Biochemist: The target is a DUF4259 domain-containing protein from Delftia: MGTWSTEIFGNDESFHWLGLLERKKDYSLIRESFEEINVAKDSYIEIDLASGALAAAEVIAQAYGHPGSSINIVERIAEWLEFDCIESPSPDLLPMARLAVGRVLRPPCEALEGWQSVEDLEEWCQHVRALQARLNMVS

The starting binder is an antibody Fv, numbered sequentially along each chain: VH: QVQLVQSGSEVKKPGASVTVSCKASGYNVLAYEYHWVRQAPGQGLEWIGWIFLLLGETNYGQKFEDRVSMTRETSISTAYMELRSLRSDDTAVYYCLTLVYTPDNVRDYWGQGTLVTVSS VL: DIQMTQSPSTLSASVGDRVTITCRASQTVDDSLAWYQQKPGKAPNILIYKASKLANGVPARFSGGGSGTEFTLTISGLQPDDFATYYCQQSHGDTWTFGQGTKVEIK

Computed backbone of the complex, before any changes:
Amino acid sequence: MGTWSTEIFGNDESFHWLGLLERKKDYSLIRESFEEINVAKDSYIEIDLASGALAAAEVIAQAYGHPGSSINIVERIAEWLEFDCIESPSPDLLPMARLAVGRVLRPPCEALEGWQSVEDLEEWCQHVRALQARLNMVS
Amino acid sequence: QVQLVQSGSEVKKPGASVTVSCKASGYNVLAYEYHWVRQAPGQGLEWIGWIFLLLGETNYGQKFEDRVSMTRETSISTAYMELRSLRSDDTAVYYCLTLVYTPDNVRDYWGQGTLVTVSS
Amino acid sequence: DIQMTQSPSTLSASVGDRVTITCRASQTVDDSLAWYQQKPGKAPNILIYKASKLANGVPARFSGGGSGTEFTLTISGLQPDDFATYYCQQSHGDTWTFGQGTKVEIK
Repeated sequence: MGTWSTEIFGNDESFHWLGLLERKKDYSLIRESFEEINVAKDSYIEIDLASGALAAAEVIAQAYGHPGSSINIVERIAEWLEFDCIESPSPDLLPMARLAVGRVLRPPCEALEGWQSVEDLEEWCQHVRALQARLNMVS
Repeated sequence: QVQLVQSGSEVKKPGASVTVSCKASGYNVLAYEYHWVRQAPGQGLEWIGWIFLLLGETNYGQKFEDRVSMTRETSISTAYMELRSLRSDDTAVYYCLTLVYTPDNVRDYWGQGTLVTVSS
Repeated sequence: DIQMTQSPSTLSASVGDRVTITCRASQTVDDSLAWYQQKPGKAPNILIYKASKLANGVPARFSGGGSGTEFTLTISGLQPDDFATYYCQQSHGDTWTFGQGTKVEIK
């Protein structure tokens, strides 16, 4: 699985997750992605779990009117939200998203450990922090 | 493949403060939590707290909350532990350590330990 | 903080023995329990994590069991290198707590 940027969707894992979401008509994949990471506590977080949680949080942020900056991703999420999903997000998904993003930013987590340079790690962290901020804009 | 090197031993008087440093070397060392653990002579292990080196977030053991501060300098991959208002029962070897996980395994990396002696 | 109590405090055994050390938590720690070995004058090293998983390079004669509040470390076929002090350690939530230690001595 490849990584080509420090953006949240700059890797194969996140794109694979988005493909799975596009086959769904509800928030069940998103809920499952948050539930798995939010019960992990001090357990090691593998890259597929971390990537799925961040991708799910991007969908929630966008559902509440705070999309990211990658136009291609924003358009795919918008299409799913408008045309494929048959329901609105349950209000509890927002606090679940906030908790999940916070967990990704804590060791032990493969998404933290996988960067080859300090500069790339810090840049990725800025993208995750920006998502965190967008989730916190929702009132 | 992480190496932790701590600052040298210290002798302090009651009421003073001590700062112990822990320099991390290796691959991607900012991505880990660094724990501080002490051991008084002839006694067991006592956890003090941790710091996430990248972001500087900390968590302290309840016993130490009022007296400990952990900081870091990311440009030199170094963690610092300051213990204030020293008492004679703070005499111990102070260790820094980190745990490095893979999906199937863990390795622990320990500093060499720093003896802090508190006496009048 | 979660308190961890080990038993026994000291254990005398012979090479080849099967020994079991028990660790009790004051509240559930799920499977967030580790075991460490320490020899005199040296830093500890991890043996077991997640209650039962072997750390890197740890011989198969070491095994961990239990969950929640009751945990065991078992050494099957004690070797000369195993005479040491053993500590359990919980990592539930954001904090760590060590047990008071169990010294395994040659009989």

What is the site like?

Structural biologist: It combines target loops around K41–E46 and R106–P108 with a largely helical surface bearing L112, V118, L121, C125 and R129. All the structures and binding effects we discuss are computed, not measured.

Biochemist: Does heavy-chain L54→I/V106→A make it bind better?

Structural biologist: Yes, predicted binding goes up, and this becomes the baseline. Isoleucine keeps leucine's contacts with target L121 and C125 and adds E122. Heavy-chain F52 gains target L105, while heavy-chain Y27 and N28 lose hydrogen bonds to the target's W115 backbone. Heavy-chain 106 makes no lasting contact either way, so a better fit at 54 is plausible, though neither mutation is isolated.

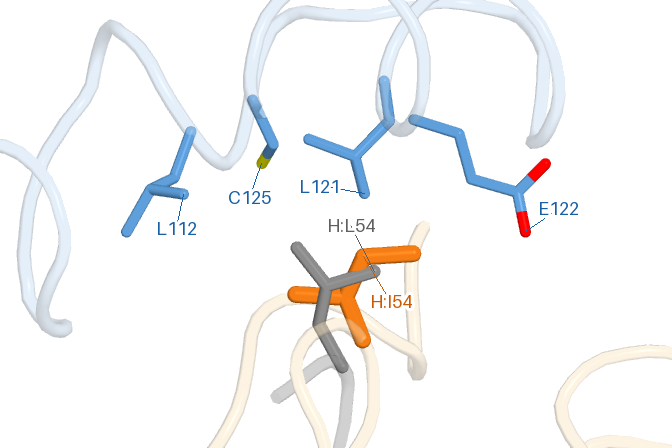
Heavy-chain L54→I, old side chain gray and new orange, with target L112, L121, E122 and C125 in blue. Dashes in these pictures mark polar contacts in a single prediction; the text counts only contacts that most of the models share.

Biochemist: Suppose light-chain S32→D were present. Would it be a poorer binder?

Structural biologist: Yes, a poorer one is predicted. Serine hydrogen-bonds to target D42, whereas aspartate puts a second negative charge beside it, probably trading attraction for repulsion.

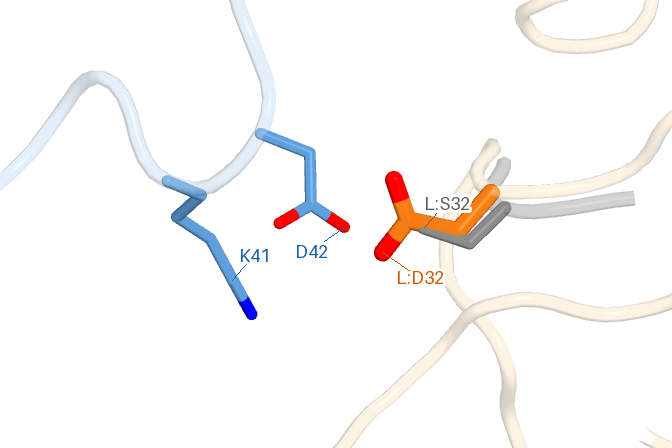
Light-chain S32→D with target K41 and D42.

Biochemist: Does heavy-chain I54→N/E57→L still hold on as well?

Structural biologist: No, it is expected to hold on far less well. In the baseline, the isoleucine rests against target L121, E122 and C125, and the glutamate pairs with target R129. The variant has no reliable placement, so I can only infer that losing nonpolar packing, the salt bridge or both is costly.

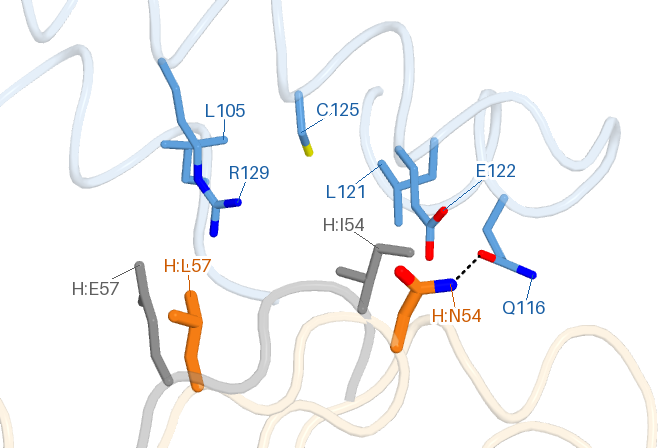
Heavy-chain I54→N/E57→L with target L121, E122, C125 and R129.

Biochemist: How does heavy-chain V29→S/G56→D rate: helps, hurts or neutral?

Structural biologist: It hurts predicted binding. Neither position touches the target consistently, before or after, and heavy-chain Y27 and N28 even gain hydrogen bonds to the target backbone. The contacts don't explain this loss.

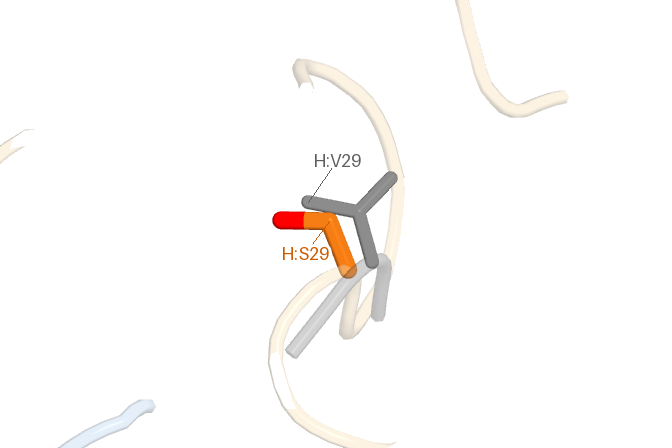
Heavy-chain V29→S, with no target residue near enough to draw.

Biochemist: Does heavy-chain I54→D/Y101→S give better affinity than the baseline?

Structural biologist: No, far poorer predicted affinity, and no dependable model of the complex. Aspartate brings charge to where isoleucine meets target L121 and C125, and serine removes the ring lying against target P108. Either could undermine the packing.

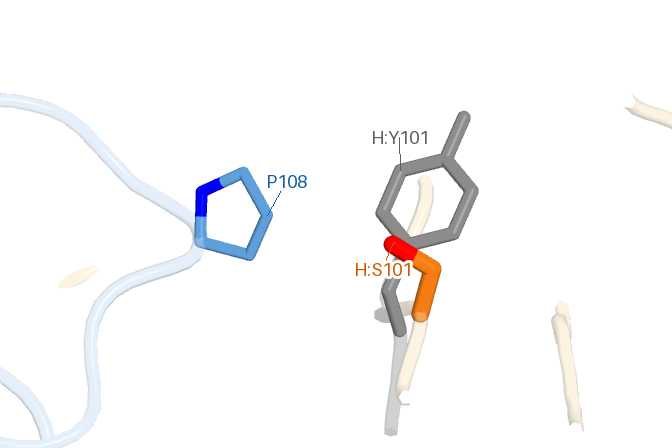
Heavy-chain Y101→S near target P108, with the variant laid onto the earlier design's pose.

Biochemist: Does heavy-chain E33→L/R107→T improve binding?

Structural biologist: Yes, computed binding rises, and both mutations join the baseline. Leucine gives up glutamate's salt bridge to target R106 but stays against target P107. A nonpolar side chain may suit that proline better, since burying a carboxylate means stripping away its water. Heavy-chain 107 has no stable target contact in either form, but could contribute indirectly.

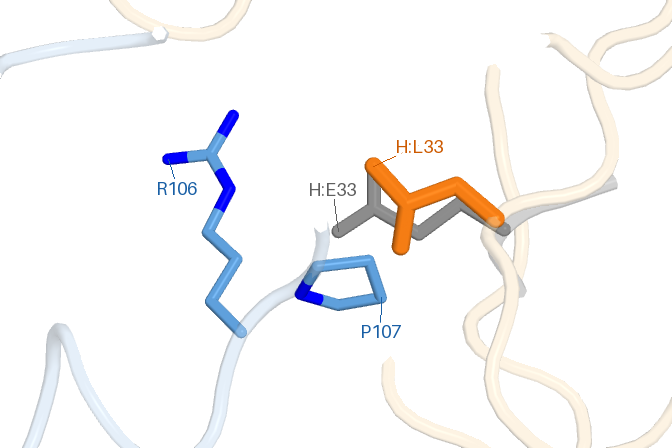
Heavy-chain E33→L with target R106 and P107.

Biochemist: Suppose we had heavy-chain L55→K. Would binding be poorer?

Structural biologist: Yes, far poorer in the prediction. Leucine lies against target C125 and R129. With lysine, no convincing arrangement emerges; presumably its positive charge is unwelcome in a packed spot beside an arginine.

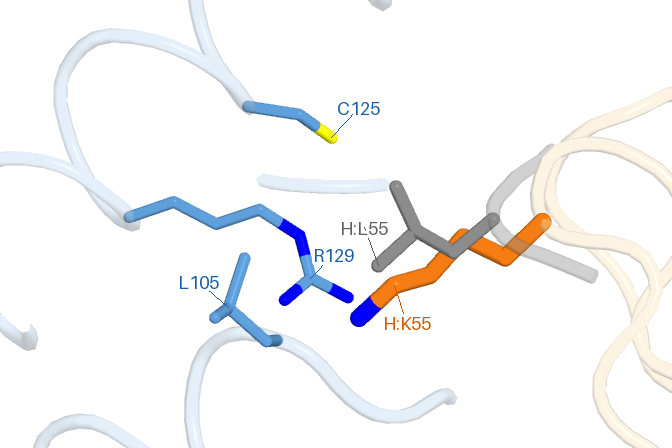
Heavy-chain L55→K with target L105, C125 and R129.

Biochemist: Does the heavy-chain N28→S design hold the target as well as before?

Structural biologist: Yes, and it is predicted to hold even better, so it becomes the baseline. Asparagine hydrogen-bonds to the backbone of target E113; serine nestles against E113 and bonds to the G114 backbone instead. Heavy-chain Y27 and Y101 also gain contacts with target G114 and Y44, respectively. The shorter side chain may let the loops settle closer together.

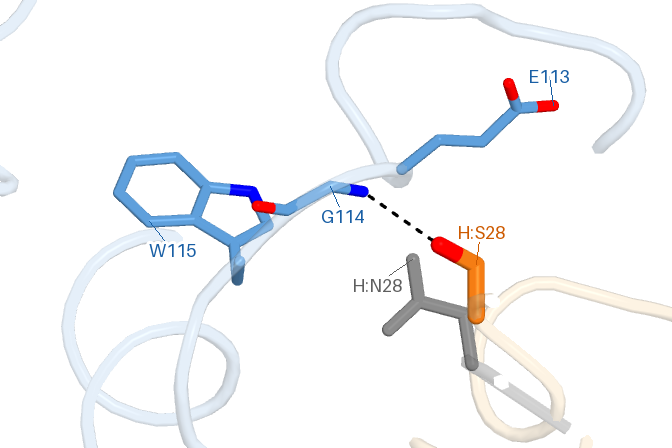
Heavy-chain N28→S with target E113, G114 and W115.

Biochemist: Is heavy-chain L30→Q/light-chain D94→E helpful, harmful or neutral?

Structural biologist: Neutral for modelled binding, so the baseline stays. Glutamine covers target V118 as leucine does. The longer glutamate forms a salt bridge to target R106, which the baseline's aspartate no longer makes, and heavy-chain I54 picks up target E122. Those additions bring no evident net benefit.

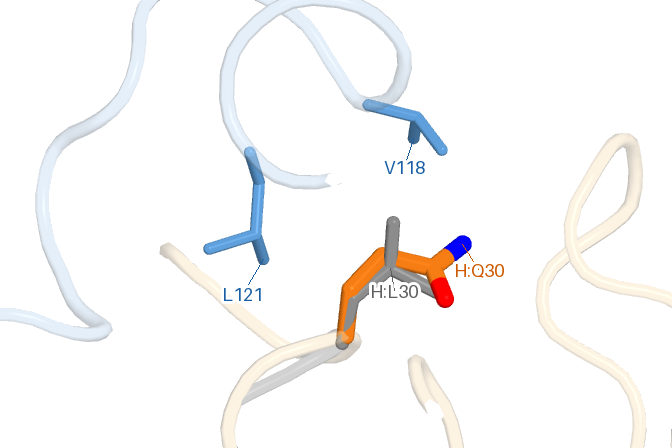
Heavy-chain L30→Q with target V118 and L121.

Biochemist: Does heavy-chain A31→V/light-chain S32→D beat the baseline's affinity?

Structural biologist: No, its computed affinity is far poorer. Alanine fits against target L112 and E113, while valine touches L112 and L121. Aspartate again replaces a hydrogen bond to target D42 with a like charge. Heavy-chain S28 loses target E113, and light-chain K50 loses its bond to target S43. Valine's bulk may compound the repulsion.

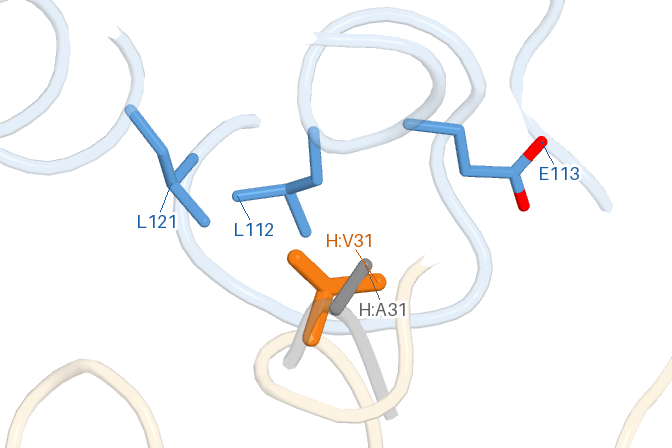
Heavy-chain A31→V with target L112, E113 and L121.

Biochemist: Does heavy-chain L55→R/T102→D make it bind better?

Structural biologist: No, it is predicted to bind far worse, and it docks differently. Leucine's contacts with target C125 and R129 give way to arginine lying against target L121 and hydrogen-bonding to the L112 and W115 backbones. Threonine only grazes target Y44, and aspartate finds no lasting partner. As with lysine, positive charge near target R129 may be the trouble.

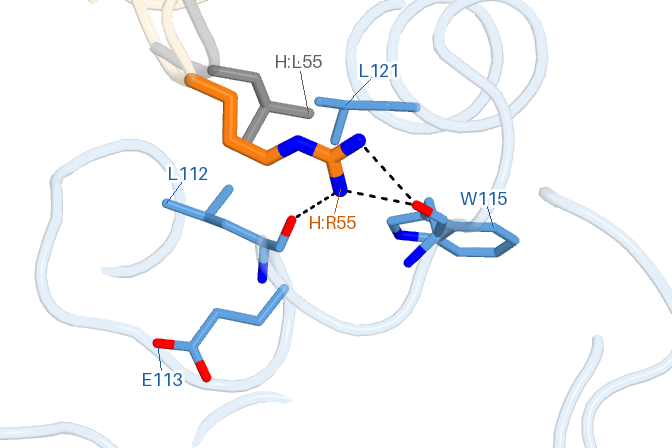
Heavy-chain L55→R with target L112, E113, W115 and L121, the old binder laid onto the new pose.

Biochemist: Suppose it carried heavy-chain Y101→V/P103→V. Would it be a poorer binder?

Structural biologist: No, it is expected to be about as good, and the baseline is unchanged. Valine at 101 keeps target P108 but loses Y44, while valine at 103 meets target Y44 and E46 just as proline does. Heavy-chain T74 gains a hydrogen bond to target E122. Modest nonpolar side chains seem sufficient here.

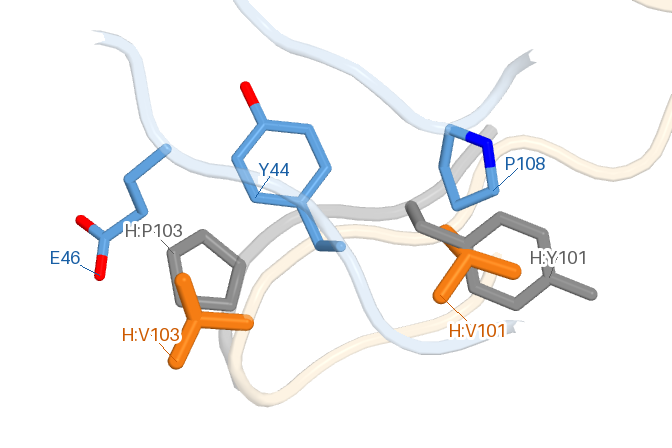
Heavy-chain Y101→V/P103→V with target Y44, E46 and P108.

Biochemist: Does heavy-chain L33→M/I54→F still hold on as well?

Structural biologist: Yes, about as well by prediction, though it isn't carried forward. Methionine retains target P107, and phenylalanine spreads from target L121 onto E122 and C125. However, heavy-chain F52, E57 and P103 lose contacts with target L105, R129 and Y44, respectively. The gains and losses may cancel.

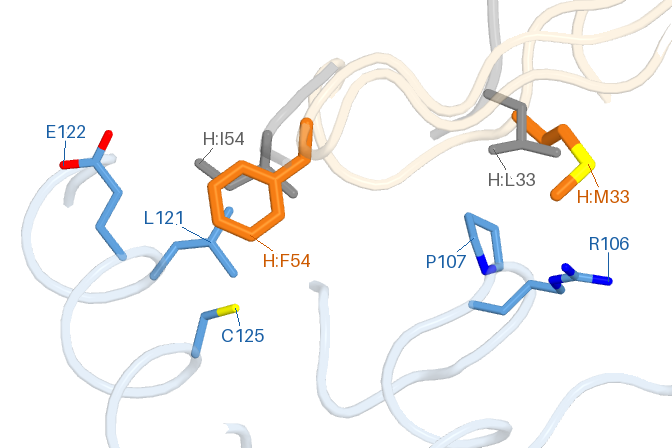
Heavy-chain L33→M/I54→F with target P107, L121, E122 and C125.

Biochemist: Does heavy-chain A31→V/light-chain S32→T help, hurt or do neither?

Structural biologist: It hurts modelled binding. Valine again trades target E113 for L121, and threonine only brushes target D42, without serine's hydrogen bond. Heavy-chain Y27, S28 and Y101 also lose some packing. Both new side chains branch near the backbone and may fit poorly, but their effects can't be separated.

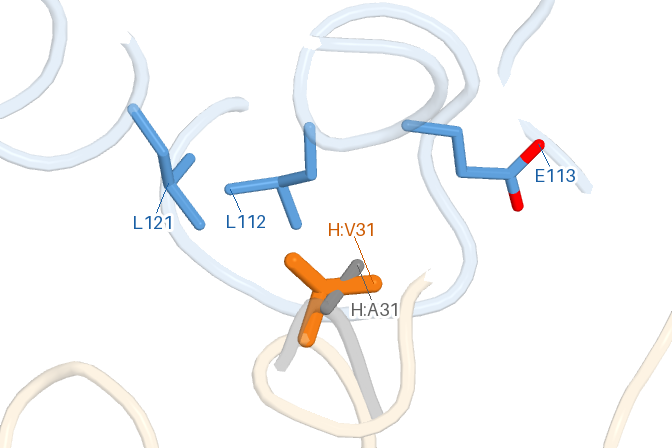
Heavy-chain A31→V beside target L112, E113 and L121.

Biochemist: Which design comes out best overall?

Structural biologist: The one with heavy-chain N28→S/E33→L/L54→I/V106→A/R107→T and the original light chain. Its interface is confidently modelled, and it is predicted to bind far better than the start: VH: QVQLVQSGSEVKKPGASVTVSCKASGYSVLAYLYHWVRQAPGQGLEWIGWIFLILGETNYGQKFEDRVSMTRETSISTAYMELRSLRSDDTAVYYCLTLVYTPDNATDYWGQGTLVTVSS VL: DIQMTQSPSTLSASVGDRVTITCRASQTVDDSLAWYQQKPGKAPNILIYKASKLANGVPARFSGGGSGTEFTLTISGLQPDDFATYYCQQSHGDTWTFGQGTKVEIK

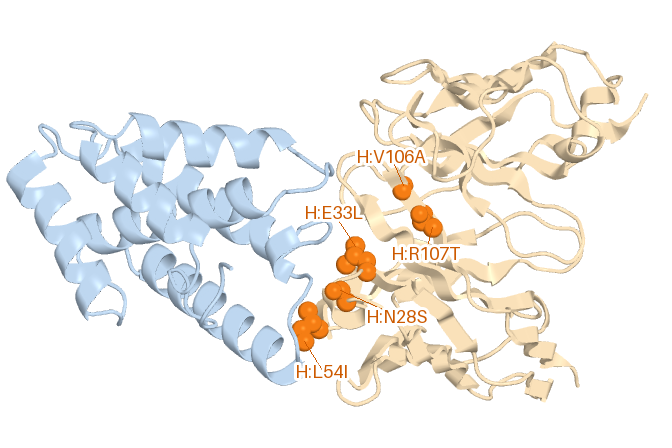
The final complex, target pale blue and binder pale orange, with side chains that differ from the start as orange spheres.

Biochemist: So what does this target want from a binder?

Structural biologist: The predictions favor a nonpolar core: heavy-chain L33 on target P107, heavy-chain F52 on target L105, P107 and L112, heavy-chain I54 on target L121, and heavy-chain L55 on target C125 and R129. Beside target L112–G114, they favor small residues, heavy-chain S28 and A31.

Polar partners surround that core. Heavy-chain E57 pairs with target R106 and R129, and light-chain D30, S32 and K50 engage target K41–S43. Heavy-chain 30, 101 and 103 appear more tolerant.

The predictions argue most clearly against positive charge at heavy-chain 55 and negative charge at light-chain 32. From paired mutations only, they also discourage polar residues at heavy-chain 54 and branched ones at heavy-chain 31 or light-chain 32.